# An antibody Fv against a Spirosoma KTSC domain-containing protein

The starting design was an antibody Fv that sat across a set of strands and an adjoining loop of its target, a KTSC domain-containing protein from Spirosoma.

Target sequence: MSVITEVAYQYIIDRLNTRSIRHDVHYFDSGAKMIDIWYNGHFYVIQMNSESIGFSEITEANPGFDTIPDESFYTSEKAQRHFESLLS

Starting design: VH: QVHLVQSGAEVKKPGASVKVSCKASGYTFTNSTFHWVRQAPGQRLEWMGWIDPQKGYTRYSQKFQDRVTITRDTSASTAYMELSSLRSEDTAVYYCALWIFENKRVSGEIWGQGTMVTVSS VL: DIVMTQSPDSLAVSLGERATINCKSSQNFLFSNNPKNVLAWYQQKPGQPPKLLFYWASTRASGVPDRFSGSGSGTDFTLTISSLQAEDVAVYYCHQESYLSFTFGGGTKVEIK

Modelled complex:
């Protein structure tokens, strides 16, 4: 919804597609999006709304059912850097 | 004390839809999710999906994702499950359950009384 | 989807004897090597909703008698009733939690021999 979130979303999706990384996108009435990412034996979820970009890693010890991100970012640049760190 | 009260039994024909409600009393929506689980006569429990009652985020079982919609009305403290294109095999008791989290893990749960949905031609 | 396999399907045990119920989860669900922390056990009596016995594999829910114990790690888990009582006749389910899905085992019916 915000320009900041939309820029990060487009970057992340383009990067996932370029690398052929398995992912799914979920859309909600609020305009929020969630991206599920399977990479290198990890399962990540990115939660994007008008205020922030949240990152979580879903594991059996951290199932993430309460929808509270592990870490949140408030600029597209920081979110993109963090996303790239997950792919390294 | 938290209680979940579900809407009453339904009889439906194949091809119809059903919408079951689940009202929570004595609870403020925080760090919890509503789940819908069904059980056909003599069968195992089947999870259908969950909703975060504050944010409205949902996830659905792969089996049901094309036919189920889970919603909520935060002002009424109520969750809803709608199942469309009903078939006779959808005859089951439908439960709502509220799972409460602590440190991102379930630490408590409350079940509704169940709603019998019968689908007969 | 994750598969939870329970054994046996049914179990007849004399009053006061030990009942042992096993549950095995598939490992293709969360790419995790420690599923112990997401497994729960439920008791269900006819016409009633399930009742939580254990969460996090071995943590006892409030009001669950001491004769019940939950154990296991990895993909193999056990619910034990050390001395079966008449009120323990029920179907027992293991259950694994996940962000993507919640999966129940097929159930184990416990009866008095």
């Amino acid at each position: 919804m915000s320009v900041i979130t939309e820029v990060a979303y487009q970057y992340i999706i383009d990067r996932l597609n370029t690398r052929s990384i398995r992912h799914d996108v979920h859309y909600f009435d609020s305009g929020a999006k969630m991206i599920d990412i399977w990479y290198n034996g990890h399962f990540y979820v990115i939660q994007m709304n008008s205020e922030s970009i949240g990152f979580s890693e879903i594991t059996e010890a951290n199932p993430g059912f309460d929808t509270i991100p592990d870490e949140s970012f408030y600029t597209s640049e920081k979110a993109q850097r963090h996303f790239e760190s997950l792919l390294s | 004390q938290v209680h979940l009260v579900q809407s009453g039994a339904e009889v439906k024909k194949p091809g119809a839809s059903v919408k079951v409600s689940c009202k929570a009393s004595g609870y403020t929506f925080t760090n919890s999710t509503f789940h819908w689980v069904r059980q056909a006569p003599g069968q195992r429990l089947e999870w259908m999906g969950w909703i975060d009652p504050q944010k409205g985020y949902t996830r659905y079982s792969q089996k049901f994702q094309d036919r189920v919609t889970i919603t909520r009305d935060t002002s009424a403290s109520t969750a809803y499950m709608e199942l469309s294109s009903l078939r006779s095999e959808d005859t089951a008791v439908y439960y709502c359950a509220l799972w409460i989290f602590e440190n991102k893990r379930v630490s408590g749960e409350i079940w509704g009384q169940g709603t019998m949905v019968t689908v007969s031609s | 989807d994750i598969v939870m396999t329970q054994s046996p399907d049914s179990l007849a045990v004399s009053l006061g004897e030990r009942a042992t119920i096993n549950c095995k989860s598939s490992q293709n669900f969360l790419f995790s090597n420690n599923p112990k922390n997401v497994l729960a056990w439920y008791q269900q009596k006819p016409g009633q909703p399930p009742k939580l016995l254990f969460y996090w594999a071995s943590t006892r829910a409030s009001g669950v008698p001491d004769r019940f114990s939950g154990s296991g790690s990895g993909t193999d888990f056990t619910l034990t009733i050390s001395s079966l009582q008449a009120e323990d006749v029920a179907v027992y389910y293991c259950h694994q939690e996940s962000y993507l899905s919640f999966t129940f085992g097929g159930g184990t019916k416990v009866e008095i021999k």

All structures and binding effects here were computed, and none was measured experimentally. Binder residues carry H: for the heavy chain or L: for the light chain, and target residues have no prefix. Numbering runs sequentially along each chain.

In CDR-H2, H:Trp50, H:Asp52 and H:Lys55 gathered around Thr67. H:Tyr57 lay against Phe28, Ala32, Met34 and Thr67, while H:Arg59 met His26 and formed a salt bridge with Asp36. From CDR-H3, H:Phe101 touched Phe65 and Asp66, and H:Lys104 paired with Asp66 and Asp70. The light chain, notably L:Tyr99, covered a hydrophobic patch made of Phe43, Val45, Ile58 and Phe65.

## Trial 1: H:Lys55Phe/L:Ser32Tyr

With H:Lys55Phe/L:Ser32Tyr, predicted affinity increased, and the pair was carried forward. In CDR-H2, H:Lys55 had hydrogen-bonded to Thr67. The phenylalanine instead lay against Asn49 and Glu51, and its backbone bonded to Ser30. L:Tyr32, in CDR-L1, only grazed Glu60, as the serine had. Elsewhere, H:Asn31 gained a hydrogen bond to Asp66. The new contacts suggested that the ring at H:55 mattered more, although the swaps were not tested separately.

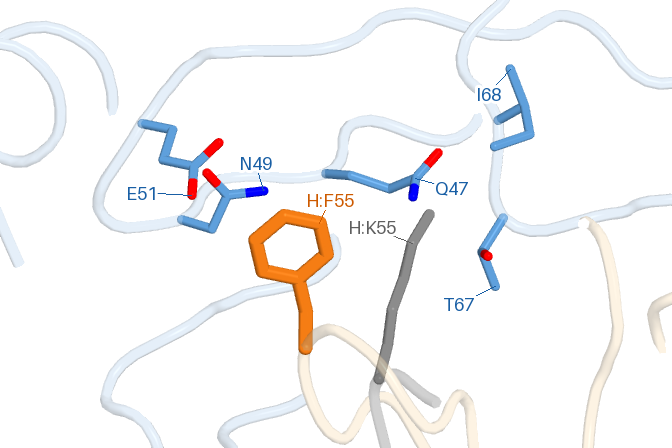
H:Lys55Phe beside Gln47, Asn49, Glu51, Thr67 and Ile68, with the old side chain gray, the new one orange and target residues blue. Each close-up shows one of several predicted models, with close polar atoms joined by dashes; the description keeps to bonds found in a majority of the models.

## Trial 2: H:Asp52Gly/H:Tyr57Trp

H:Asp52Gly/H:Tyr57Trp made a far poorer predicted binder than the best design so far. H:Asp52 had hydrogen-bonded to Thr67, while H:Tyr57 had fitted among Phe28, Ala32, Met34, Gln47 and Thr67 and bonded to Asn49. The variant could not be placed reliably, so its contacts were unknown. Glycine may have loosened CDR-H2, or tryptophan may have crowded the site.

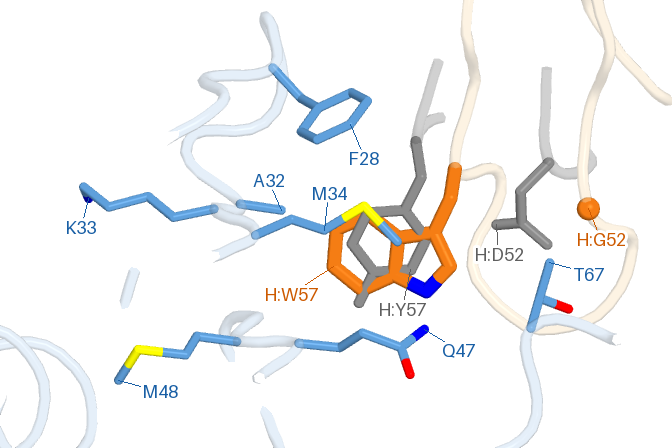
H:Tyr57Trp and H:Asp52Gly with Phe28, Ala32, Met34, Gln47 and Thr67.

## Trial 3: H:Tyr57Trp/L:Tyr99Met

Predicted affinity fell sharply with H:Tyr57Trp/L:Tyr99Met. In CDR-L3, L:Tyr99 had covered the hydrophobic patch and Met34 and hydrogen-bonded to Asp36. Methionine is hydrophobic but has neither a flat ring nor a hydroxyl. Again no dependable binding geometry emerged, and with both tyrosines replaced, neither swap could be singled out.

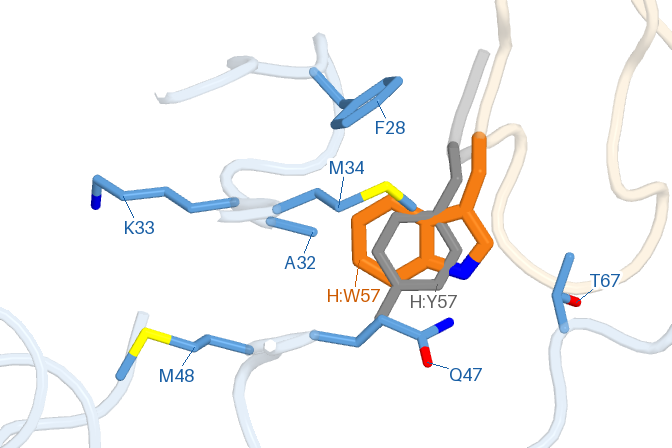
H:Tyr57Trp with Phe28, Ala32, Met34, Gln47 and Thr67.

## Trial 4: H:Arg59Tyr/H:Arg105Lys

H:Arg59Tyr/H:Arg105Lys underperformed in silico. The neutral H:Tyr59 kept neither the salt bridge to Asp36 nor the contact with His26. In CDR-H3, H:Arg105 had hydrogen-bonded to the backbone of Ala61, whereas lysine only brushed Ala61 and Pro63. The binder shifted, and H:Phe55 lost Ser30 and Asn49. The arginines may have helped hold its orientation.

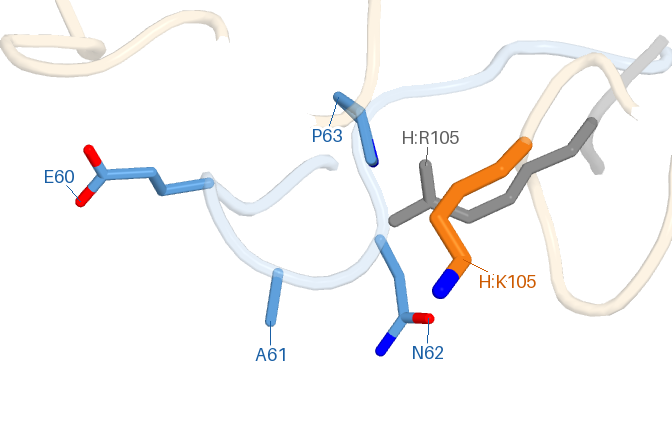
H:Arg105Lys beside Glu60, Ala61, Asn62 and Pro63.

## Trial 5: H:Tyr57Ser/L:Tyr32Asn

The swaps H:Tyr57Ser/L:Tyr32Asn brought a large decrease in predicted affinity. The modelled placement was too uncertain to show contacts. Because L:Tyr32 had hardly reached Glu60, the heavy-chain swap was the likelier cause. Serine retains a hydroxyl but cannot fill the space between Phe28, Met34 and Gln47.

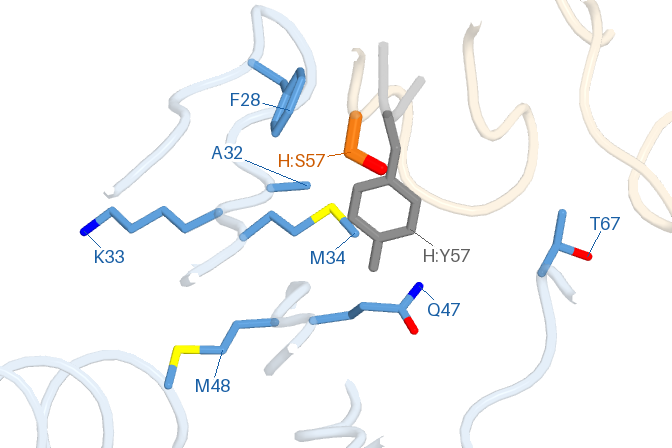
H:Tyr57Ser with Phe28, Ala32, Met34, Gln47 and Thr67.

## Trial 6: H:Phe55Leu/H:Arg105Thr

H:Phe55Leu/H:Arg105Thr was a poorer predicted binder. H:Leu55 gave up Asn49 and Glu51 and only skimmed Ser30, while the short H:Thr105 lost the bond to Ala61. The hydrogen bond from H:Tyr57 to Asn49 also disappeared. A flat ring may suit this polar edge better than a branched side chain, though the lost arginine could also have contributed.

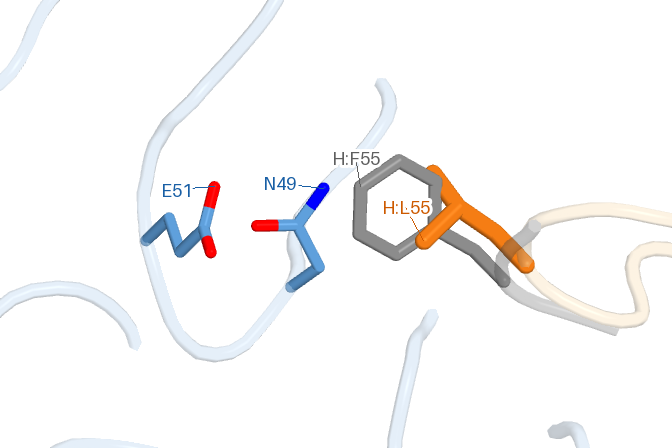
H:Phe55Leu beside Asn49 and Glu51.

## Trial 7: H:Asp52Leu/H:Phe55Leu

With H:Asp52Leu/H:Phe55Leu, predicted affinity fell steeply. No trustworthy arrangement of the complex was found. Since H:Leu55 had been less damaging in the previous trial, suspicion fell on H:Leu52, which is bulkier than aspartate and whose side chain cannot hydrogen-bond to Thr67.

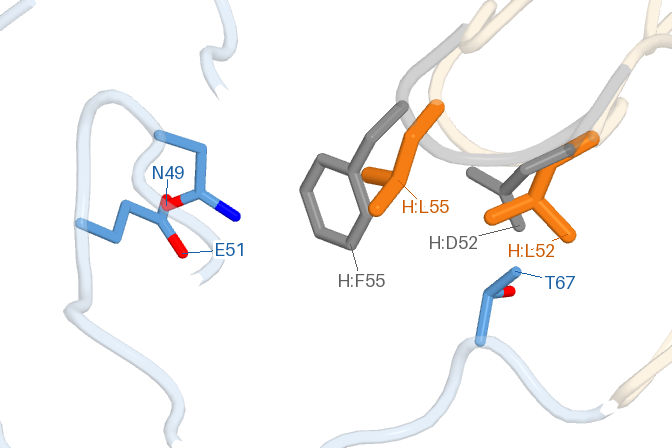
H:Phe55Leu and H:Asp52Leu with Asn49, Glu51 and Thr67.

## Trial 8: L:Pro35Ile/L:Glu97Gln

L:Pro35Ile/L:Glu97Gln outperformed the best design so far in silico and replaced it. Neither old residue had a steady target contact by this stage. L:Ile35, in CDR-L1, made none either, and L:Gln97, in CDR-L3, just brushed Gly64.

The main changes lay elsewhere. L:Phe31 met Phe43, H:Thr58 met Phe28, and L:Asn37 bonded to the Ala61 backbone as H:Arg105 let go of it. Replacing proline may have let CDR-L1 settle differently, and removing a negative charge may have suited the acidic target loop. Both explanations remained inferences.

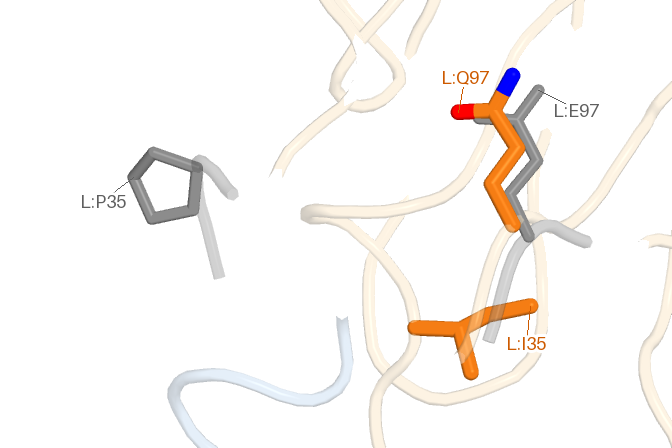
L:Glu97Gln and L:Pro35Ile, with no target residue near enough to be drawn.

## Trial 9: H:Phe55Tyr/L:Asn34Gln

H:Phe55Tyr/L:Asn34Gln left predicted affinity essentially unchanged and was not adopted. H:Tyr55 preserved the contacts with Ser30 and Asn49 and now hydrogen-bonded to Glu51. L:Gln34, in CDR-L1, stayed at the fringe near Glu60 and Pro63. Either ring seemed acceptable at H:55, perhaps because an exposed hydrogen bond gains little over bonding to water.

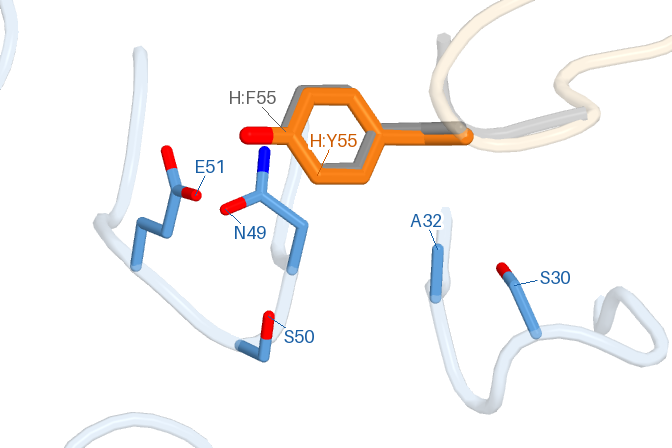
H:Phe55Tyr with Ser30, Ala32, Asn49, Ser50 and Glu51.

## Trial 10: H:Arg59Lys/L:Phe29Trp

Predicted affinity decreased with H:Arg59Lys/L:Phe29Trp. Although still positive, H:Lys59 held neither Asp36 nor His26. L:29, in CDR-L1, had no lasting target contact before or after. This suggested that charge alone was insufficient at H:59, and that arginine's reach and flat guanidinium group mattered too.

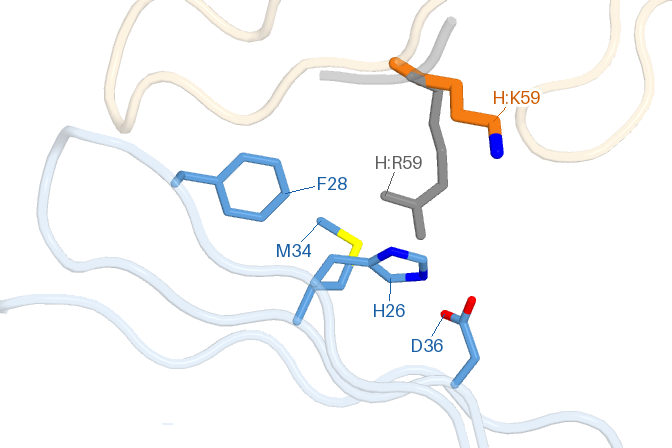
H:Arg59Lys with His26, Phe28, Met34 and Asp36.

## Trial 11: H:Asp52Val/L:Tyr99Phe

The pair H:Asp52Val/L:Tyr99Phe gave a poorer predicted binder. H:Val52 still touched Thr67 but lost the hydrogen bond. L:Phe99 kept most of the hydrophobic patch, yet lost Phe43, the hydrogen bond to Asp36 and a backbone bond with Pro63. Each swap removed a polar group with a target partner, so either could have been costly.

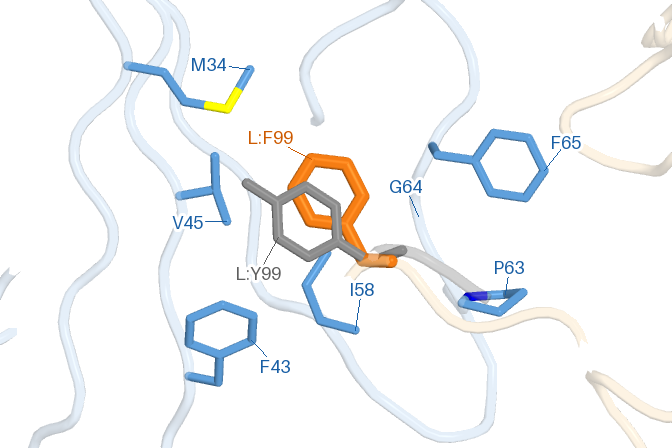
L:Tyr99Phe with Met34, Phe43, Val45, Ile58, Pro63, Gly64 and Phe65.

## Trial 12: H:Asn31Gly/H:Tyr57Ala

H:Asn31Gly/H:Tyr57Ala underperformed badly in silico. In CDR-H1, H:Asn31 had rested against Ile68, which glycine scarcely reached. H:Ala57 kept Phe28 but lost Ala32, Met34, Gln47 and the bond to Asn49. H:Trp50 and H:Phe55 also lost contacts, suggesting that the tyrosine had helped seat the whole of CDR-H2.

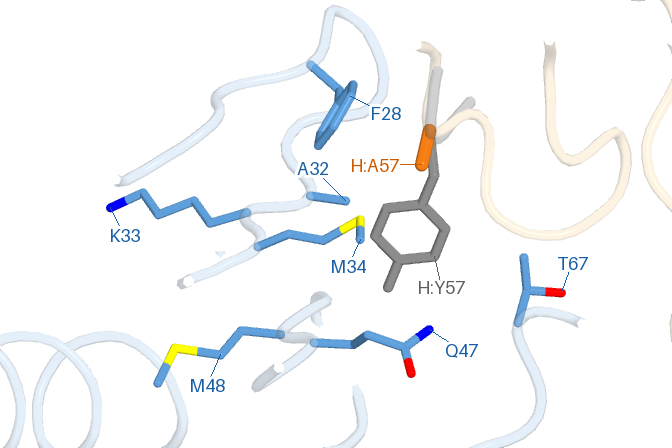
H:Tyr57Ala with Phe28, Ala32, Met34, Gln47 and Thr67.

## Trial 13: H:Asp52Asn/H:Arg59Asn

For H:Asp52Asn/H:Arg59Asn, predicted affinity fell a long way. H:Asn52 preserved both the packing and the hydrogen bond at Thr67, but the short, neutral H:Asn59 lost His26 and Asp36. Nearby, H:Phe55 lost its bond to Ser30 and H:Tyr57 left Gln47. The contacts pointed toward H:59, without excluding a role for the charge of H:Asp52.

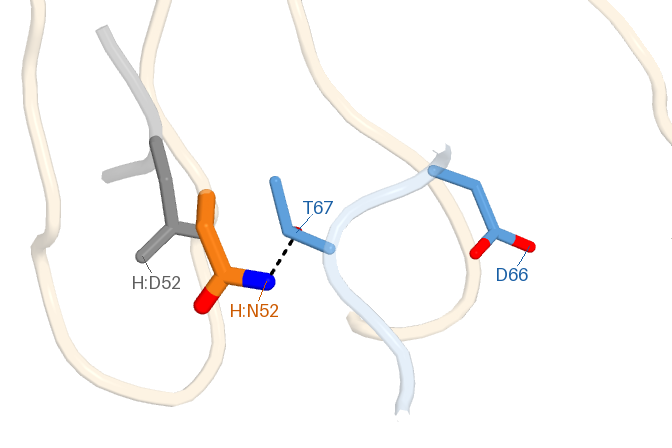
H:Asp52Asn beside Asp66 and Thr67.

## Trial 14: H:Thr58Val/H:Arg59His

H:Thr58Val/H:Arg59His lowered predicted affinity. In CDR-H2, H:Val58 touched Phe28 as the similarly shaped threonine had. H:His59, shorter than arginine and usually neutral, made no stable contact, and H:Trp50 left Phe65. The missing salt bridge to Asp36 again offered a plausible explanation.

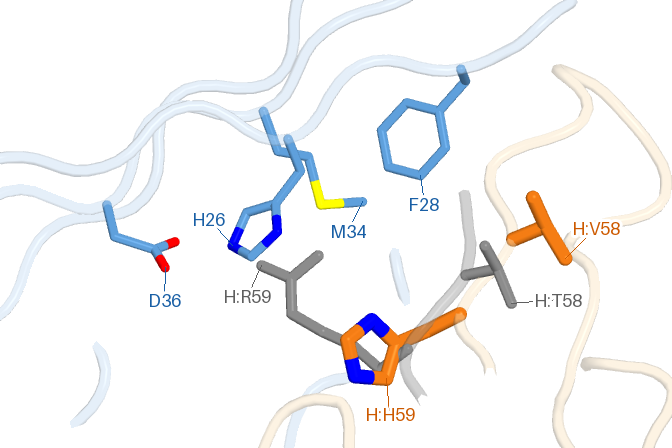
H:Arg59His and H:Thr58Val with His26, Phe28, Met34 and Asp36.

## Trial 15: H:Trp50Gln/H:Phe101Arg

H:Trp50Gln/H:Phe101Arg was a much poorer predicted binder. H:Trp50 had pressed against Phe65 and Thr67, which glutamine only grazed. H:Arg101 kept phenylalanine's contact with Asp66, added a salt bridge to it and touched Phe65. However, the binder moved, and H:Arg59 lost His26. The new charge pair apparently could not make up for the aromatic bulk removed.

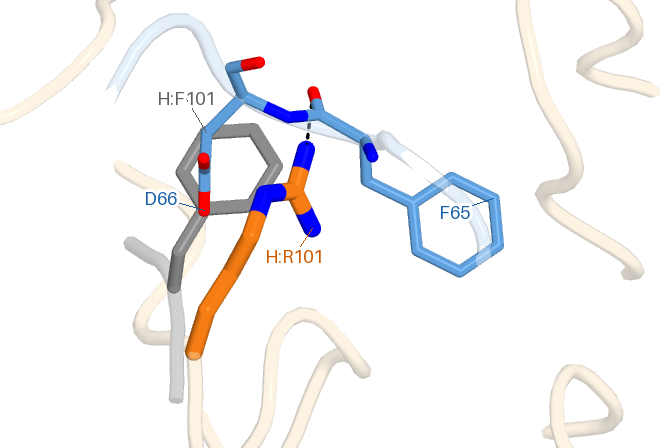
H:Phe101Arg beside Phe65 and Asp66.

## Trial 16: H:Phe55Arg/H:Tyr57Trp

Predicted affinity decreased greatly with H:Phe55Arg/H:Tyr57Trp. The swaps replaced the rings that had met Asn49 and its neighbors, and the resulting complex was too uncertain to interpret. H:Trp57 had now given this result with three different partner swaps, suggesting a site unsuited to its larger ring system.

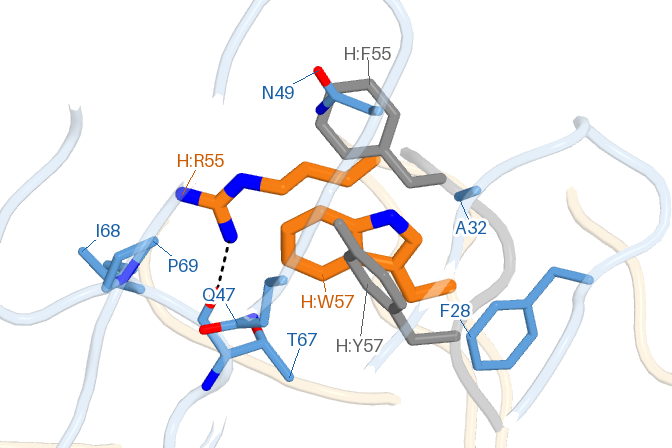
H:Tyr57Trp and H:Phe55Arg with Phe28, Ala32, Gln47, Asn49, Thr67, Ile68 and Pro69.

## Trial 17: H:Phe29Ser/L:Tyr32Ser

With H:Phe29Ser/L:Tyr32Ser, predicted affinity rose, and both swaps were kept. L:Tyr32 had come to rest against Pro63, whereas the restored serine hydrogen-bonded to Glu60. L:Leu100 also regained Phe43. H:29, in CDR-H1, had no steady target contact in either form, so the contacts did not reveal its role. A small hydrogen-bond donor may have suited L:32 in this background, though its effect was not isolated.

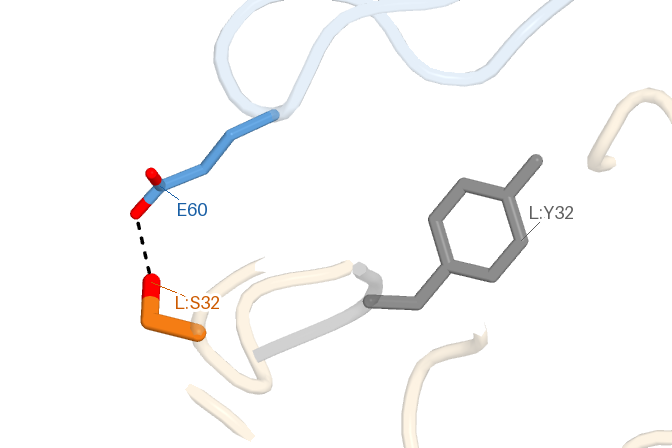
L:Tyr32Ser beside Glu60, with the old binder superimposed on the new pose.

## The resulting design

The design from trial 17 was the best overall: VH: QVHLVQSGAEVKKPGASVKVSCKASGYTSTNSTFHWVRQAPGQRLEWMGWIDPQFGYTRYSQKFQDRVTITRDTSASTAYMELSSLRSEDTAVYYCALWIFENKRVSGEIWGQGTMVTVSS VL: DIVMTQSPDSLAVSLGERATINCKSSQNFLFSNNIKNVLAWYQQKPGQPPKLLFYWASTRASGVPDRFSGSGSGTDFTLTISSLQAEDVAVYYCHQQSYLSFTFGGGTKVEIK

It differed from the start by H:Phe29Ser/H:Lys55Phe/L:Pro35Ile/L:Glu97Gln, since L:32 had returned to serine. It was a far better predicted binder than the starting design, although confidence in its modelled interface was only moderate.

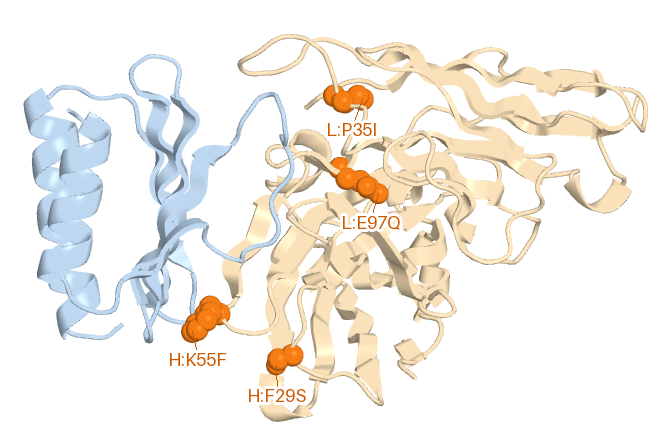
The final complex, with the target pale blue, the binder pale orange and side chains that differ from the start as orange spheres.

## What this target wants from a binder

The predictions favored an interface built on CDR-H2. They preferred tyrosine at H:57 against Phe28, Ala32, Met34 and Gln47, and arginine at H:59 against His26 and Asp36. Phenylalanine or tyrosine suited H:55 beside Asn49 and Glu51. H:Trp50 and H:Asp52 were best retained beside Thr67.

Across the rest of the site, the predictions favored L:Tyr99, with its ring on the hydrophobic patch and its hydroxyl toward Asp36. The best design also kept H:Phe101 against Asp66 and H:Lys104, never varied, paired with Asp70. At the margin it had serine at L:32 facing Glu60, along with the neutral L:Gln97 and L:Ile35, which arrived together.

The predictions argued against tryptophan or small residues at H:57, any tested replacement of H:Arg59 or H:Asp52, leucine or arginine at H:55, and loss of the ring or hydroxyl at L:99. Because every trial combined swaps, these preferences were best supported where they recurred, above all at H:57 and H:59.